Minibinder mutations against a UspA domain-containing protein

The target was a bacterial UspA domain-containing protein.

Target sequence: MTMKVLCPTDGTPHSMQAVVAAAELATKYGAALTICVVNVAHGGGRGPLIHHWSDAEAQKLLDDAVAVAGQNGQSDVHTAIVIDREAASGIVGYAETHQIDHIVMGTGDKRGLSRLVLGSVAADVAARAHCSVTIAR

Starting binder sequence: QTLEEYYAAREEFAERFREVRDKLRTEEERYAAADQFTARFKELLAMARSAGGDEEEARGFAEFYDYVLKNILTPEEYREYKRLNQ

Backbone model:
Amino acid sequence: MTMKVLCPTDGTPHSMQAVVAAAELATKYGAALTICVVNVAHGGGRGPLIHHWSDAEAQKLLDDAVAVAGQNGQSDVHTAIVIDREAASGIVGYAETHQIDHIVMGTGDKRGLSRLVLGSVAADVAARAHCSVTIAR
Amino acid sequence: QTLEEYYAAREEFAERFREVRDKLRTEEERYAAADQFTARFKELLAMARSAGGDEEEARGFAEFYDYVLKNILTPEEYREYKRLNQ
Repeated sequence: MTMKVLCPTDGTPHSMQAVVAAAELATKYGAALTICVVNVAHGGGRGPLIHHWSDAEAQKLLDDAVAVAGQNGQSDVHTAIVIDREAASGIVGYAETHQIDHIVMGTGDKRGLSRLVLGSVAADVAARAHCSVTIAR
Repeated sequence: QTLEEYYAAREEFAERFREVRDKLRTEEERYAAADQFTARFKELLAMARSAGGDEEEARGFAEFYDYVLKNILTPEEYREYKRLNQ
């Protein structure tokens, strides 16, 4: 079975550093690389869900990360947009469902304190994931 | 006045959040944005009641409004904002 690496991205410089690290890891170990965006959703009842990113924004984040992975030796990566009410739950759930062996993610520190994306998300993923987690710097 | 108009207004609220969230550089800018979203949220609550929106939808949008505040304010700013605007 081919090793599977998951790299969540949110388009920040720290998340792009994680994409570079994930691409290097995948190349070194001959692993399959998946890049994902967790599009946090809100809502309930009859109304449509309200998402953190528009569909176009989420796709652009993936496209940019795929380009970075390609520049780092990974030209045939998988992508996913994951819908979840929480980013960490989306990452962990995807990893379990798709038998991910290793998660590589950034700190996501936009202003030293982005609560919604990265510091607490990385900590939660590390605490909850059933596979290895690398925090790229 | 209709549910369709309400849903469009909610989406416009979300679009504005996506537009501004990465552009707020100062505490003053963050609090000003929070006030704008709060005023609009209150207008949308009134619109939802007029349009016959249900309680679950109203709760979901209130959760999104809270999420917006948490995204644009620092943790300390968010706690203070909530204390002052209960």

Nothing was tested experimentally; all structures and effects on binding are model predictions.

1. E63D left predicted binding essentially unchanged. Binder Glu63, in helix 3, had only grazed target His42, and the shorter aspartate found no lasting partner. Binder Arg18 also stopped packing against target His52, and binder Tyr67 against target Val40, at little apparent cost. The starting design remained the incumbent.

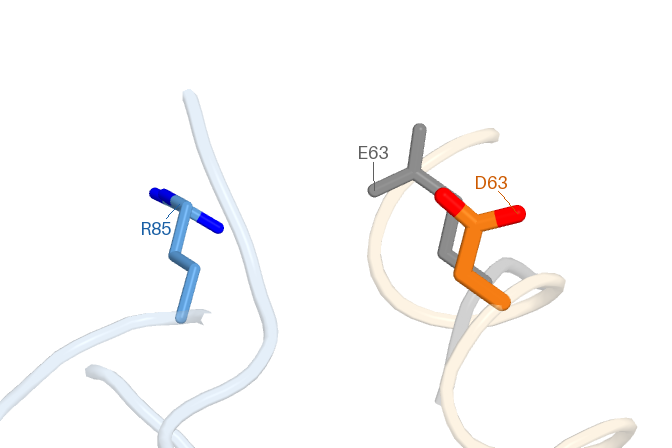
E63D near target Arg85, with the old side chain gray, the new one orange and target residues blue. The close-ups each come from a single predicted structure, whose polar contacts are dashed; some don't hold up in repeat predictions, and the text doesn't count them.

2. L3A + R10F + K70R gave a far poorer predicted binder, with no reliable binding pose, and was dropped. In helix 1, binder Arg10 had hydrogen-bonded to the backbone of target Pro48 and packed against Ile50. Phenylalanine cannot donate that bond, a plausible cause, though untested alone. Binder Leu3 had only brushed target Arg46, and binder Lys70 had no persistent contact.

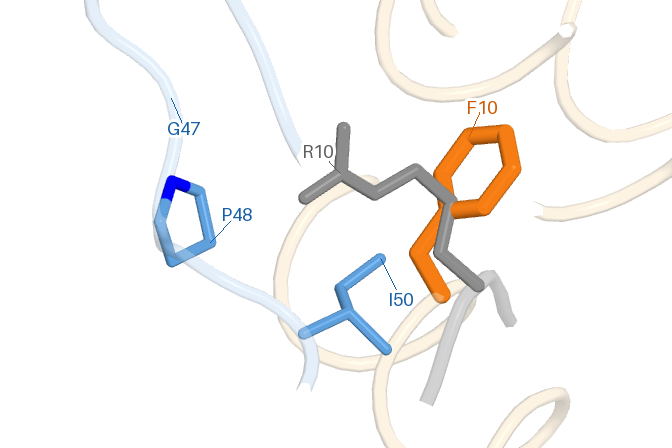
R10F beside target Gly47, Pro48 and Ile50.

3. With Y7F + F17H + D35N, the modelled interface improved, and this candidate became the incumbent. Binder Phe7 lay against target Gly47 and Pro48 as tyrosine had, suggesting that the hydroxyl was dispensable. Binder His17 gave up phenylalanine's packing on target His52, while position 35, in helix 2, had no steady contact either way. The pose shifted, and hydrogen bonds from binder Arg21 to the target His52 side chain and binder Glu56 to the target Gly45 backbone disappeared. These contacts did not explain the gain.

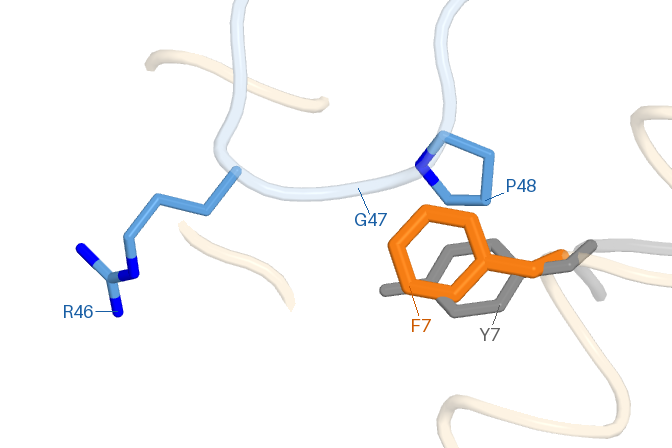
Y7F beside target Arg46, Gly47 and Pro48.

4. D54E + E57F + F64E was expected to hurt severely and was discarded. Binder Asp54, in a loop, had formed a salt bridge with target Arg46; in helix 3, binder Glu57 had skimmed target Gly44, Gly45 and Gly47, and binder Phe64 had packed against target His42 and Ile50. No dependable pose emerged. Placing a charge against nonpolar Ile50 may have been costly, but the mutations were not separated.

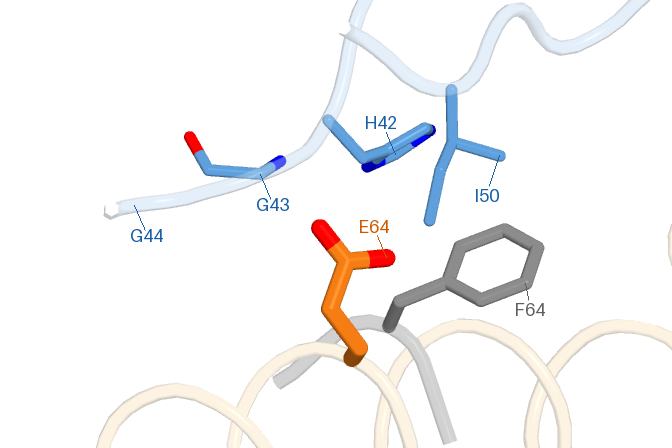
F64E laid onto the incumbent's pose, with target His42, Gly43, Gly44 and Ile50.

5. R10Q was expected to reduce affinity and was not kept. The shorter glutamine lost arginine's hydrogen bond to the target Pro48 backbone and scarcely reached Pro48 or Ile50. New contacts, including binder Phe7 with target Arg46 and binder Glu11 with target Pro48, apparently could not compensate. In this incumbent, arginine's reach seemed useful for holding the target loop.

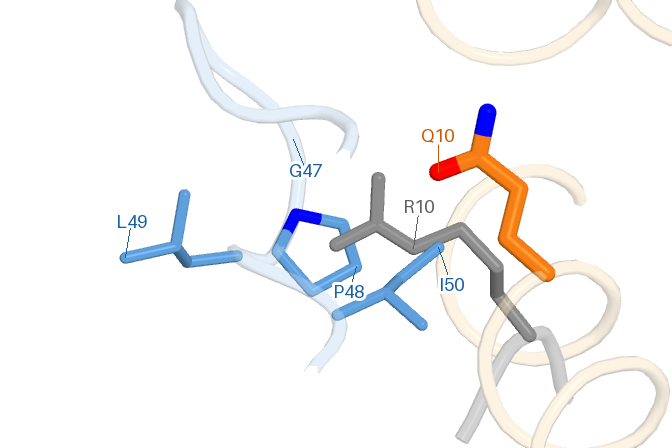
R10Q alongside target Gly47, Pro48, Leu49 and Ile50.

6. Under D54T, the modelled interface deteriorated, so the incumbent stood. Binder Asp54 had paired with target Arg46, whereas the uncharged threonine made no sustained contact. Losing that salt bridge was the likely cost in this pose.

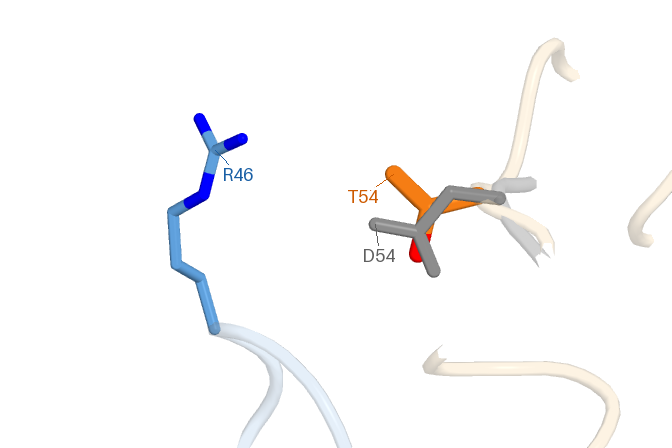
D54T near target Arg46.

7. Candidate R10L + E56Q + F64W was a poorer predicted binder and was set aside. Binder Leu10 could not hydrogen-bond to the target Pro48 backbone and only brushed Gly47 and Pro48. Binder Gln56 lost glutamate's faint contact with target Gly44 and Gly45, while binder Trp64 preserved the aromatic packing on target His42 and Ile50. The pose moved, adding contacts such as binder Ala14 with target Ile50. The missing hydrogen bond at position 10 was a reasonable suspect.

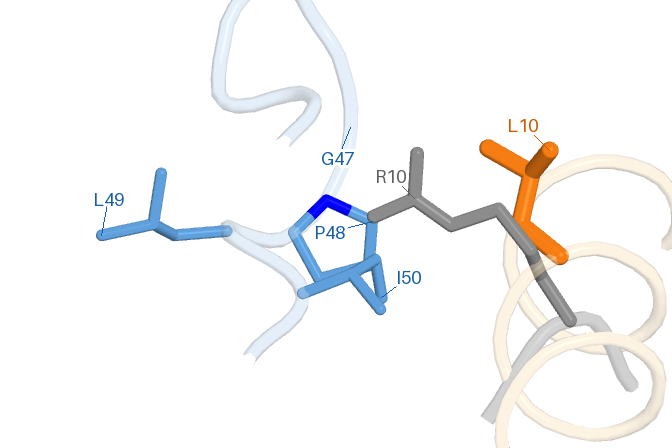
R10L alongside target Gly47, Pro48, Leu49 and Ile50.

8. R10Q + A14Q + H17F was expected to reduce affinity sharply; the model could not place the candidate with confidence, and it was rejected. Besides giving up Arg10's bond to the target Pro48 backbone, it enlarged binder Ala14, which had sat lightly against target Ile50. Glutamine may have crowded that spot. Binder His17 had offered no steady contact to lose.

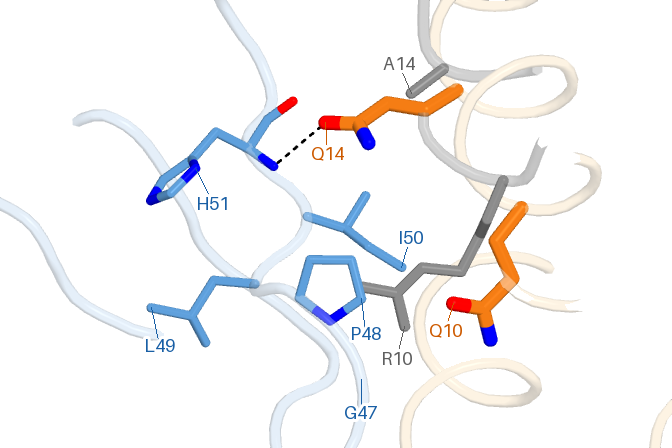
R10Q and A14Q beside the target stretch from Gly47 to His51.

9. F7L made the design a much poorer predicted binder, without a credible pose, and the incumbent stayed. Binder Phe7 had rested on target Gly47 and Pro48. Leucine is also hydrophobic, so shape probably mattered: a flat ring suits the exposed backbone of glycine and the ring of proline better than a branched side chain does.

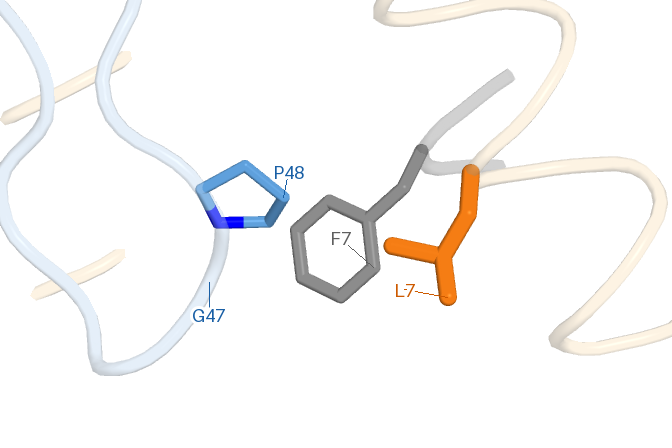
F7L laid onto the incumbent's pose, with target Gly47 and Pro48.

10. R10Q + E11Q + H17F was expected to enhance affinity and became the incumbent. Binder Gln10 retained packing on target Ile50 but lost the bond to Pro48. Binder Gln11, where glutamate had made no steady contact, packed on target Pro48 and hydrogen-bonded to the Leu49 backbone. Restored binder Phe17 met target His52 again, and in the shifted pose binder Leu3 and Phe7 packed against target Arg46. Candidate 8 had shared R10Q and H17F, so the difference lay in gaining Gln11, keeping Ala14, or both. Gln11 seemed to take over Arg10's hold on the loop backbone.

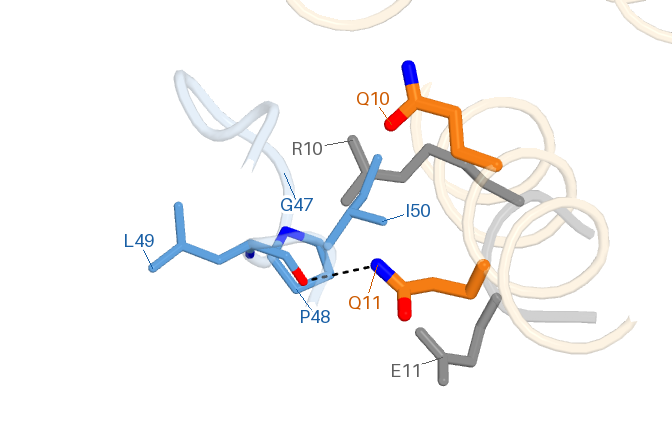
R10Q and E11Q alongside target Gly47, Pro48, Leu49 and Ile50.

11. D54T, applied to this incumbent, was expected to help and was carried forward. Unlike in candidate 6, binder Asp54 had only a glancing contact with target Arg46, as did the new threonine, so no salt bridge was sacrificed. As the pose shifted, binder Phe7 left target Pro48, binder Gln11 added a hydrogen bond to the Pro48 backbone, and binder Glu63 packed on target His42 and formed a salt bridge with Arg85. The benefit therefore appeared indirect.

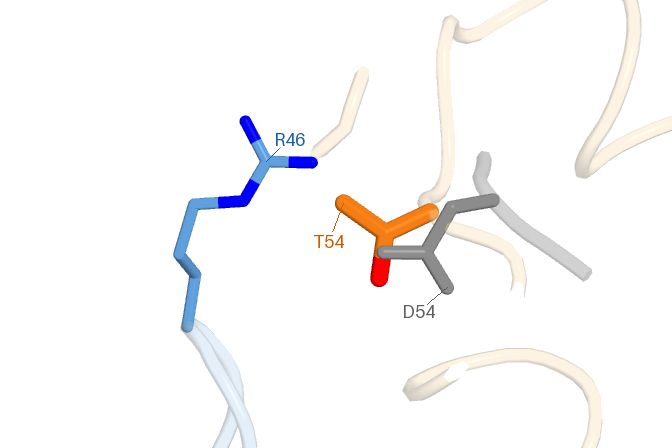
D54T next to target Arg46.

12. With F7S + R18N + E63Y, the modelled interface deteriorated drastically, leaving no trustworthy pose, and the incumbent was retained. Serine removed the ring lying on target Arg46 and Gly47. Binder Arg18, in helix 1, had bonded to the target His51 backbone, packed on His52 and Trp53, and paired with target Glu57; asparagine lacks its length and charge. Tyrosine could not reproduce binder Glu63's salt bridge with target Arg85. Any of these losses could have contributed.

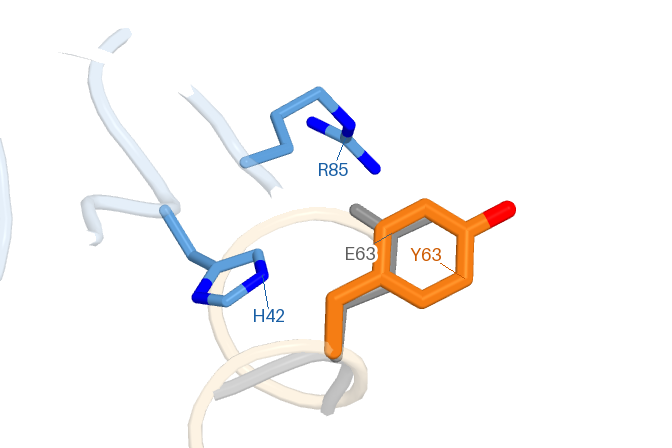
E63Y laid onto the incumbent's pose, with target His42 and Arg85.

13. N71D was expected to hurt and was not adopted. Binder Asn71, in helix 3, had been in marginal contact with target His52, and aspartate formed a salt bridge with target Lys110. However, binder Glu63 lost target His42 and Arg85, and binder Phe64 lost target His51. The new charge pair may have drawn the helix away from more useful contacts.

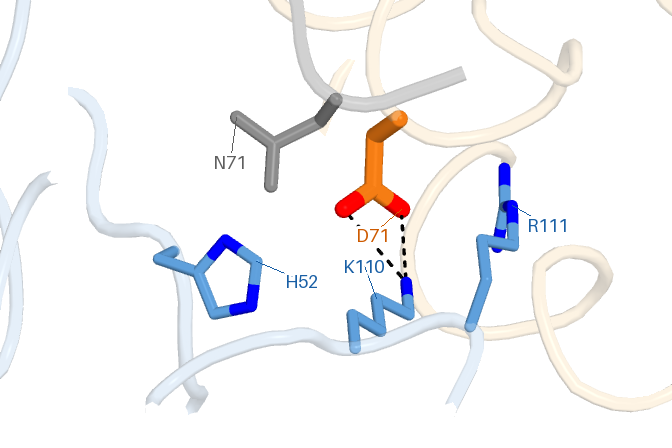
N71D among target His52, Lys110 and Arg111.

14. R18A + E57F + Y67R produced a far poorer predicted binder that settled into no convincing pose and was abandoned. Alanine stripped away Arg18's reach to target His51, His52, Trp53 and Glu57. The binder's own Glu57 had held target Arg46 by a salt bridge and a backbone hydrogen bond, which phenylalanine's ring cannot supply. Binder Tyr67, in helix 3, had packed on target Val40, His42 and His52 and hydrogen-bonded to His52, a site probably less suited to flexible, charged arginine. Individual effects remained unresolved.

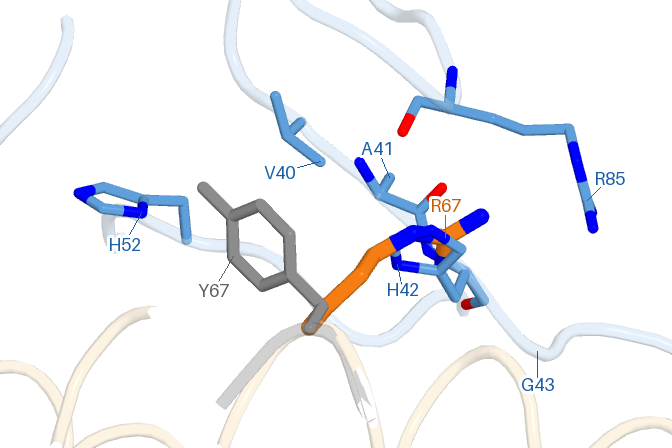
Y67R laid onto the incumbent's pose, with target Val40, His42, His52 and Arg85.

15. Q11M was expected to reduce affinity greatly, and the incumbent held. Methionine still packed on target Pro48 but lacked the amide that had bonded to the Pro48 and Leu49 backbone. Binder Gln10 also lost target Ile50, and binder Arg18 lost its salt bridge with target Glu57, although binder Phe7 regained target Pro48. Hydrogen bonding, more than bulk, appeared to be Gln11's contribution.

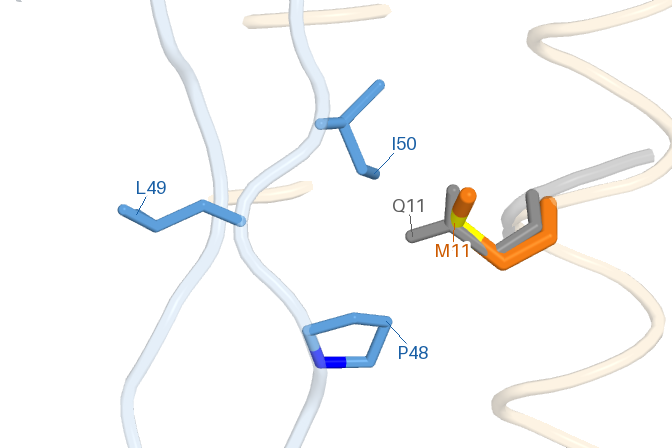
Q11M beside target Pro48, Leu49 and Ile50.

16. After F7D, the modelled interface deteriorated badly, with no well-defined pose, and the mutation was rejected. Binder Phe7 had packed against target Arg46 and Gly47. Aspartate might have paired with that arginine, but charge apparently could not replace an aromatic face, consistent with the leucine and serine candidates.

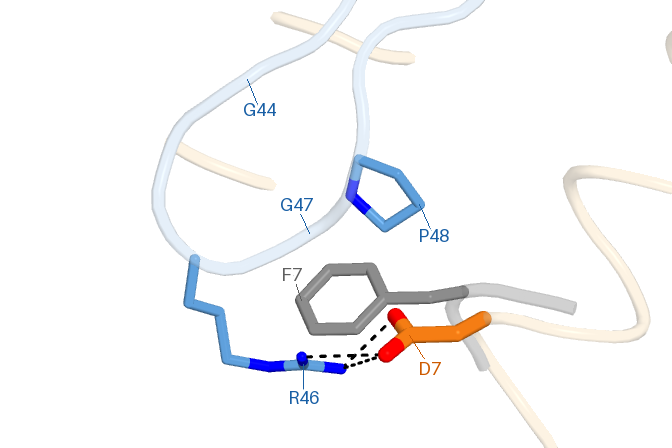
F7D near target Gly44, Arg46, Gly47 and Pro48.

Candidate 11 was the best overall, a far better predicted binder than the start, with a confidently modelled interface. It carried Y7F + R10Q + E11Q + D35N + D54T, position 17 having returned to phenylalanine.

Final binder sequence: QTLEEYFAAQQEFAERFREVRDKLRTEEERYAAANQFTARFKELLAMARSAGGTEEEARGFAEFYDYVLKNILTPEEYREYKRLNQ

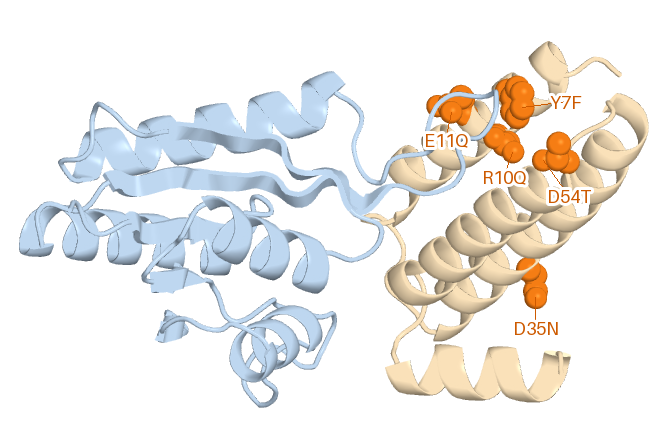
The whole final complex, with the target pale blue, the binder pale orange and side chains that differ from the start as orange spheres.

The predictions favored a binder that held the target's His42 to Trp53 loop between helices 1 and 3. The clearest preferences were an aromatic ring at binder position 7, against target Arg46 and Gly47, and glutamine at 11, bonding to the target Pro48 and Leu49 backbone. Glutamine at 10 was favored only alongside Gln11 and Phe17, and threonine at 54 only once aspartate's salt bridge had lapsed.

Support for other positions came mainly from contacts and combined mutations. Binder Phe17, Arg18, Arg21 and Tyr67 surrounded target His52 with rings and hydrogen-bond donors, while binder Phe61 and Phe64 gave target Ile50 nonpolar cover. Binder Glu57, Glu63 and Arg18 supplied opposite charges for target Arg46, Arg85 and Glu57, respectively.

The predictions argued against nonaromatic residues at binder position 7, methionine at 11, aspartate at 71 and, less certainly, extra bulk at 14 or charge at 64. A new salt bridge was not favored when it displaced established contacts.